# Redesigning a nanobody against a RelE/StbE family toxin

The target is a type II toxin-antitoxin system mRNA interferase toxin of the RelE/StbE family, from Desulfuromonadia.

Target sequence: MSFRIIWHKGALNDLKQLDKPVRGRIFEKVETYLSQNPASIGKPLKENLAGMFRYRYGDYRVIYVLDLTDQTMTILEVGHRRAVYRR

Starting nanobody, numbered sequentially along the chain: QVQLQESGGGLVQPGGSLRLSCAASGSTISNKVVGWYRQAPGKQREPVAISLDGSSARYAEPVKGRFTISRDNAQNKVYLQMNSLKPEDTAVYYCWLFQRGSGTLSWGQGTQVTVSS

All structures here were computed, so every effect on binding is a prediction rather than a measurement.

## Phenylalanine in place of Arg100

The nanobody's Arg100, in CDR3, formed a salt bridge with the target's Asp14 and hydrogen bonds to the backbone of Gly10 and Leu76. Swapping it for phenylalanine was predicted to be deleterious. The complex could not be modeled reliably, perhaps because a nonpolar ring can supply none of those bonds.

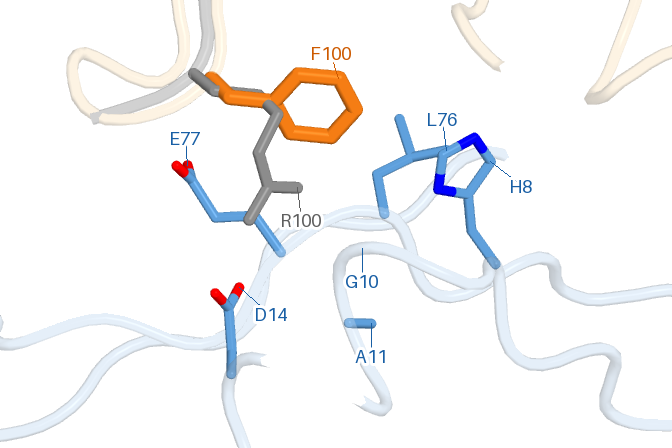
Phenylalanine (new side chain, orange) in place of Arg100 (old, gray), near the target's Gly10, Asp14 and Leu76 (blue). Here and below, any dashes link polar atoms that lie close in one sampled model; some don't hold up in repeat predictions, and the text doesn't count them.

## Tyrosine in place of Phe98

Phe98, also in CDR3, rested against the target's Met52, Ile63, Leu76 and Glu77. Tyrosine here was neutral in the calculation, and the parent, the best design so far, stayed. The ring traded Leu76 for Leu45 and its hydroxyl bonded to Glu77, with no evident net gain.

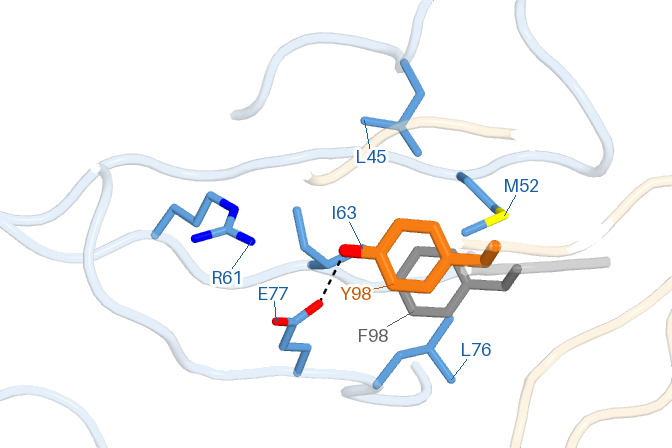
Tyrosine in place of Phe98, with the target's Met52, Ile63, Leu76 and Glu77.

## Glutamine in place of Lys32

Lys32 in CDR1 had no consistent contact with the target. With glutamine, predicted affinity was essentially unchanged, and the swap was dropped. The new side chain found no partner either.

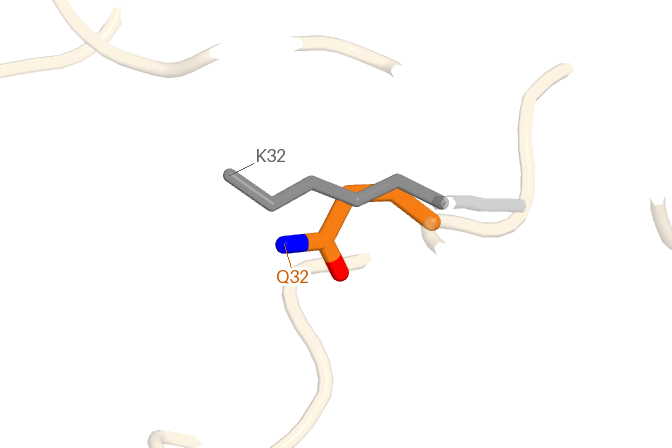
Glutamine in place of Lys32, with no target residue near enough to draw.

## Glutamine, tyrosine and leucine in place of Asp53, Phe98 and Gln99

Of these three nanobody residues, only Phe98 had engaged the target. The calculation favored the combination, which became the parent.

Gln53 in CDR2 lay against the target's His8 and hydrogen-bonded to the backbone of Lys9. Tyr98 again bonded to Glu77, while Leu99 made no lasting contact. Since tyrosine alone had been neutral, Gln53 is a plausible contributor, but its effect was not isolated.

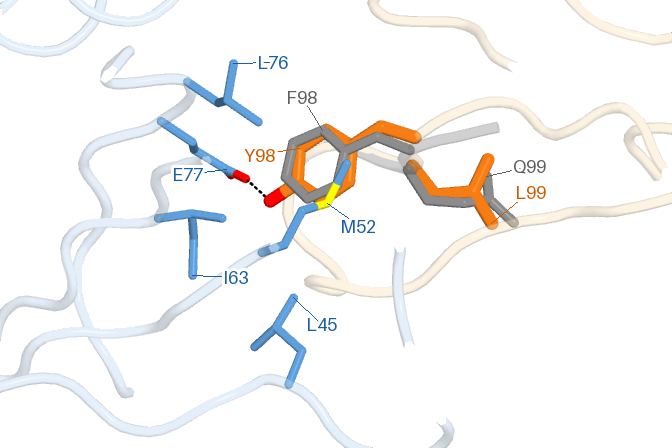
Tyrosine and leucine in place of Phe98 and Gln99, with the target's Met52, Ile63 and Glu77.

## Aspartate, glutamate and phenylalanine in place of Asn31, Arg58 and Leu105

Asn31 in CDR1 grazed the target's His8 and Lys9. Arg58 in CDR2 formed a salt bridge with its Asp67 and a hydrogen bond to Thr72, and Leu105 in CDR3 touched its Leu49 and Met52. The three swaps together were predicted to be neutral and were not kept.

Asp31 remained marginal, Glu58 put a negative charge beside the target's Asp67, and Phe105 reached further, to Leu45 and Ala50. Better packing may have offset worse electrostatics.

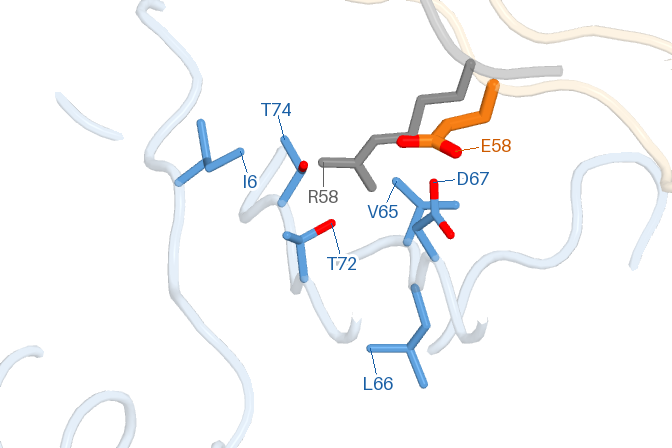
Glutamate in place of Arg58, near the target's Asp67, Thr72 and Thr74.

## Tyrosine, asparagine and valine in place of Leu52, Tyr98 and Gly101

The nanobody's Leu52 met the target's Thr74, Tyr98 covered Met52 and Ile63, and the Gly101 backbone bonded to Arg61 and Glu77. Predicted affinity was far lower after these swaps, and the parent stood. No dependable binding arrangement emerged, and with three contacts altered at once, the blame cannot be assigned.

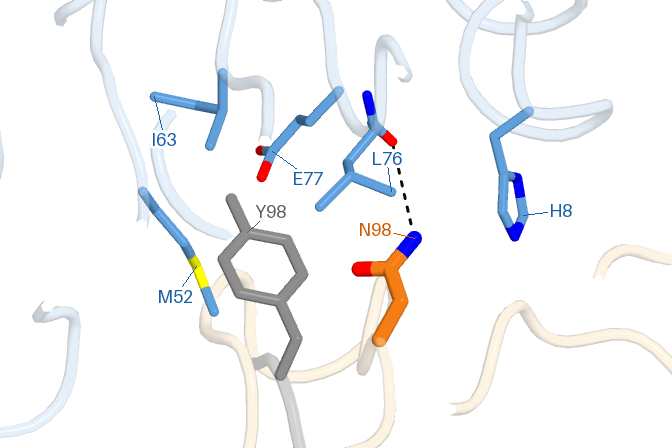
Asparagine in place of Tyr98, with the target's Met52, Ile63 and Glu77.

## Alanine in place of Tyr98

This design changed only Tyr98, whose ring lay over the target's Met52 and Ile63 and whose hydroxyl reached Glu77. The calculation strongly disfavored alanine and could not place the nanobody with confidence. Because phenylalanine had served about as well as tyrosine, the ring probably mattered more than the hydroxyl.

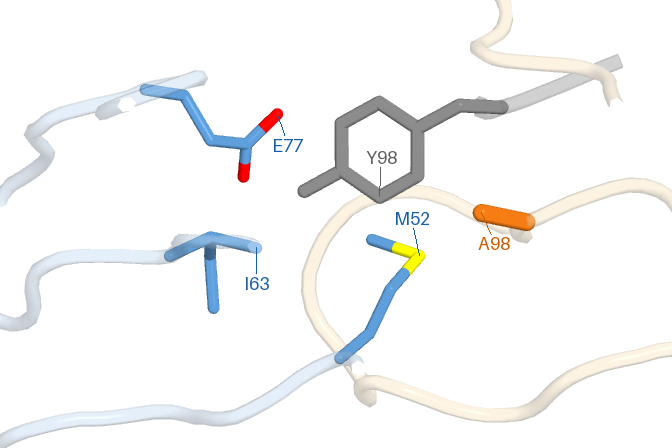
Alanine in place of Tyr98, beside the target's Met52, Ile63 and Glu77.

## Aspartate in place of Ser56

Ser56 in CDR2 made no regular contact with the target. Aspartate was predicted to be beneficial and joined the parent. It only brushed the target's Ile6, and the nanobody's Glu61 lost a hydrogen bond to Thr69, so the contacts do not explain the gain.

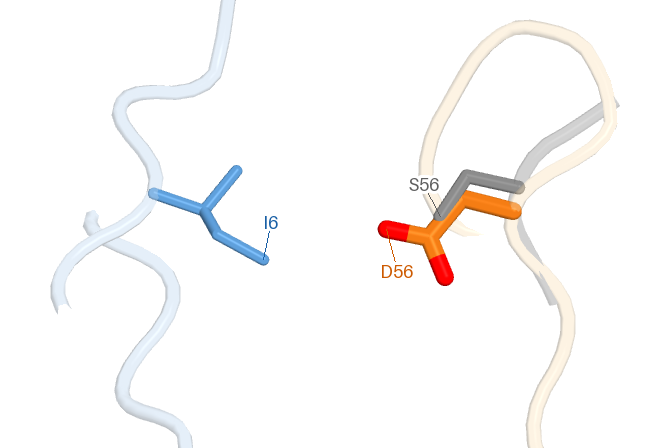
Aspartate in place of Ser56, near the target's Ile6.

## Serine in place of Asn31, and tyrosines in place of Gln53 and Arg100

Asn31 skimmed the target's His8, Gln53 bonded to its Lys9 backbone, and Arg100 linked its Asp14, Gly10 and Leu76. This set was predicted to be strongly deleterious and was discarded.

Ser31 made no steady contact. Tyr53 lay against the target's His8 and Leu76, and Tyr100 hydrogen-bonded to Asp14, but the old residues' bonds to the target backbone were gone, as was the salt bridge. Aromatic bulk apparently could not make up for those polar links.

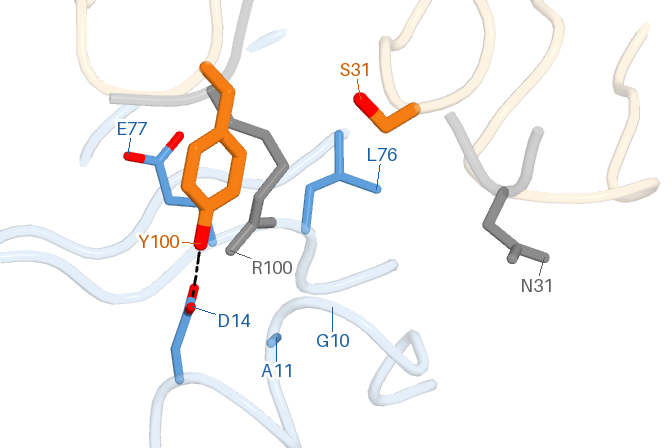
Tyrosine in place of Arg100 and serine in place of Asn31, with the target's Gly10, Asp14 and Leu76.

## Histidine, valine and isoleucine in place of Tyr98, Arg100 and Leu105

Tyr98 and Leu105 shared the target's Met52, while Arg100 held its Asp14 and nearby backbone. Predicted affinity fell sharply, leaving the parent in place. The model gave no trustworthy complex, plausibly because the hydrophobic and charged anchors of CDR3 were disturbed together.

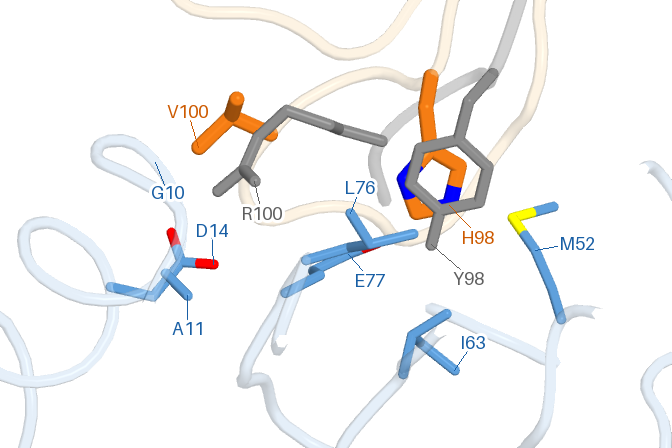
Valine in place of Arg100 and histidine in place of Tyr98, with the target's Asp14, Met52, Ile63 and Glu77.

## Methionine in place of Gly103

Gly103 in CDR3 made only glancing contact with the target's Leu45 and Arg61. Methionine raised predicted affinity and was carried forward. It stretched across the target's Arg61, Ile63, Glu77 and Gly79, probably filling space that glycine had left empty. That seemed to outweigh the loss of the backbone bond from the nanobody's Gly101 to Arg61.

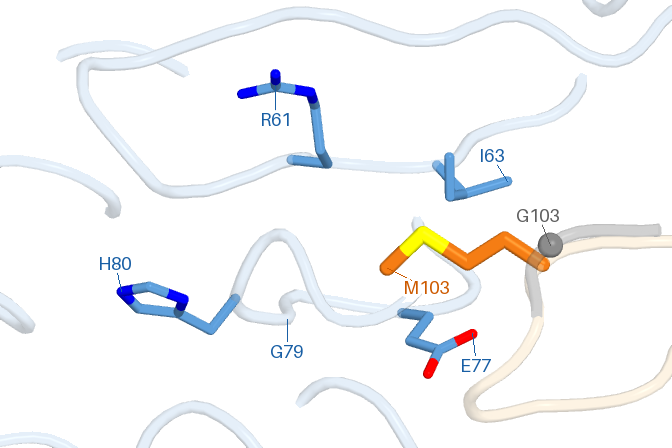
Methionine in place of Gly103, with the target's Arg61, Ile63, Glu77 and Gly79.

## Valine in place of Arg100

In the new parent, Arg100 still bonded to the target's Asp14, Gly10 and Leu76 and leaned on Glu77. Valine, now tried alone, was disfavored by the calculation. Only the Glu77 contact survived, as expected of a short side chain with no charge or hydrogen-bond donor.

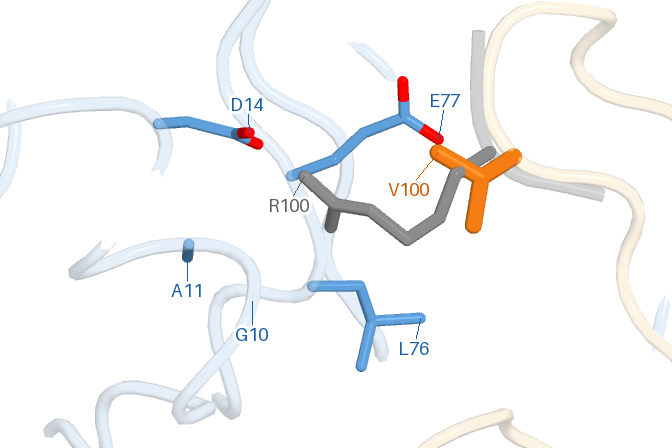
Valine in place of Arg100, near the target's Gly10, Asp14, Leu76 and Glu77.

## Lysine in place of Arg100

This swap started from the same arginine, with its salt bridge and two backbone partners. Predicted affinity was lower with lysine, so arginine stayed. Lys100 kept the target's Asp14, Gly10 and Glu77 but missed the Leu76 backbone. Charge alone seems insufficient here: arginine's broad guanidinium group can span more acceptors than lysine's single amino group.

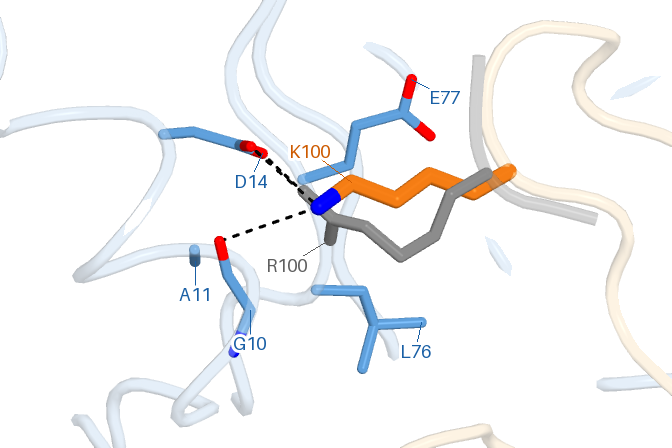
Lysine in place of Arg100, near the target's Gly10, Asp14, Leu76 and Glu77.

## Glutamate in place of Gly101

The backbone of the nanobody's Gly101 hydrogen-bonded to the target's Glu77. Glutamate was predicted to be highly deleterious and was rejected. It lost that bond and just grazed the target's Tyr85, while the nanobody's Leu52 and Gln53 also lost contacts. The loop may need glycine's small size or flexibility, and an acid near Glu77 could add repulsion.

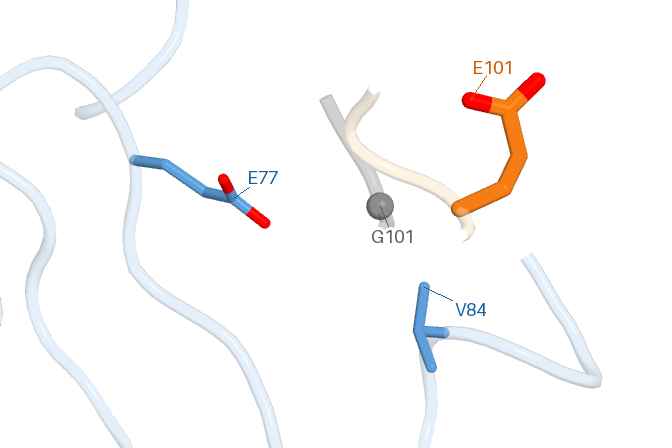
Glutamate in place of Gly101, with the target's Glu77 and Val84.

## Histidine in place of Gln53

In this parent, Gln53 lay against the target's His8 and bonded to the backbone of both Trp7 and Lys9. The calculation disfavored histidine, and glutamine remained. His53 kept only a faint contact with His8. A flexible amide probably reaches these backbone groups more easily than a rigid ring.

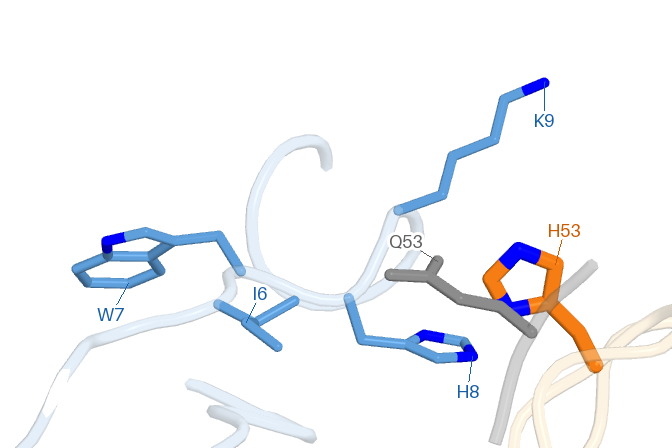
Histidine in place of Gln53, beside the target's Trp7, His8 and Lys9.

## Leucine in place of Met103

Met103 spanned the target's Arg61, Ile63, Glu77 and Gly79. With leucine, predicted affinity dropped, and the swap was not kept. Leu103 touched only Arg61 and Ile63, suggesting that methionine's longer, unbranched chain fitted this surface better.

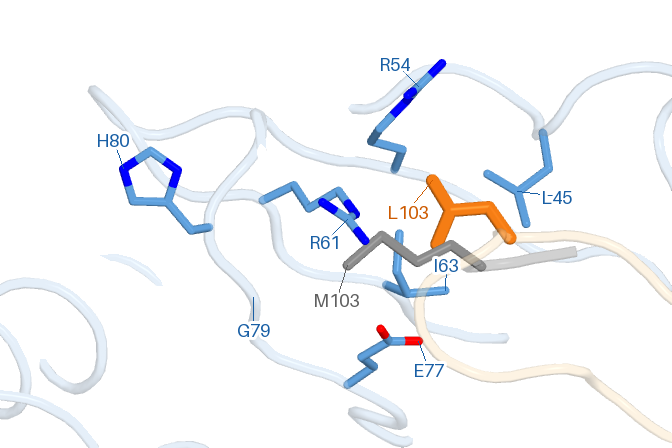
Leucine in place of Met103, with the target's Arg61, Ile63, Glu77 and Gly79.

## The overall best design

The best design carried Gln53, Asp56, Tyr98, Leu99 and Met103. Its predicted affinity was far higher than the starting nanobody's, and its interface was modeled with confidence.

Final sequence: QVQLQESGGGLVQPGGSLRLSCAASGSTISNKVVGWYRQAPGKQREPVAISLQGSDARYAEPVKGRFTISRDNAQNKVYLQMNSLKPEDTAVYYCWLYLRGSMTLSWGQGTQVTVSS

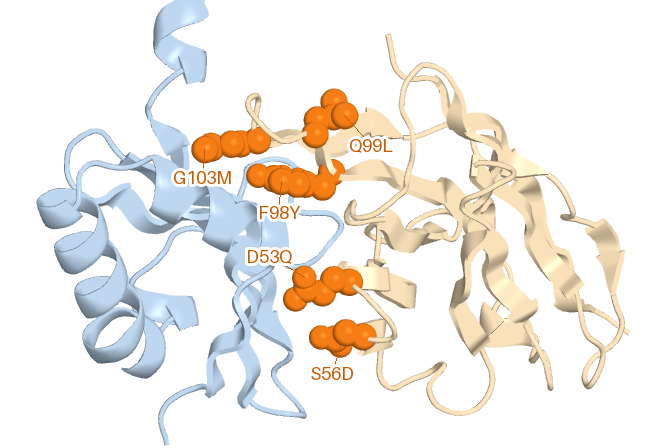
The final complex, with the target in pale blue, the nanobody in pale orange and the changed side chains as orange spheres.

## What this target wants from a binder

The predictions favor a CDR3 that covers the hydrophobic patch around the target's Met52 and Ile63, with phenylalanine or tyrosine at nanobody position 98 and a long, flexible methionine at 103. They favor arginine at 100, joining the target's Asp14 to nearby backbone, and glycine at 101, beside Glu77. In CDR2, they favor glutamine at 53 for the backbone around the target's His8 and, for unclear reasons, aspartate at 56.

The nanobody's Tyr37, Trp96 and Leu105 extended the modeled packing over the target's Leu49, Ala50 and Met52, while its Leu52 met His8 and Thr74 and its Arg58 paired with Asp67 and Asp70. None of these five was tested alone.

The calculations argue against removing the ring at 98, replacing Arg100 even with lysine, or putting glutamate at 101, histidine at 53 or leucine at 103.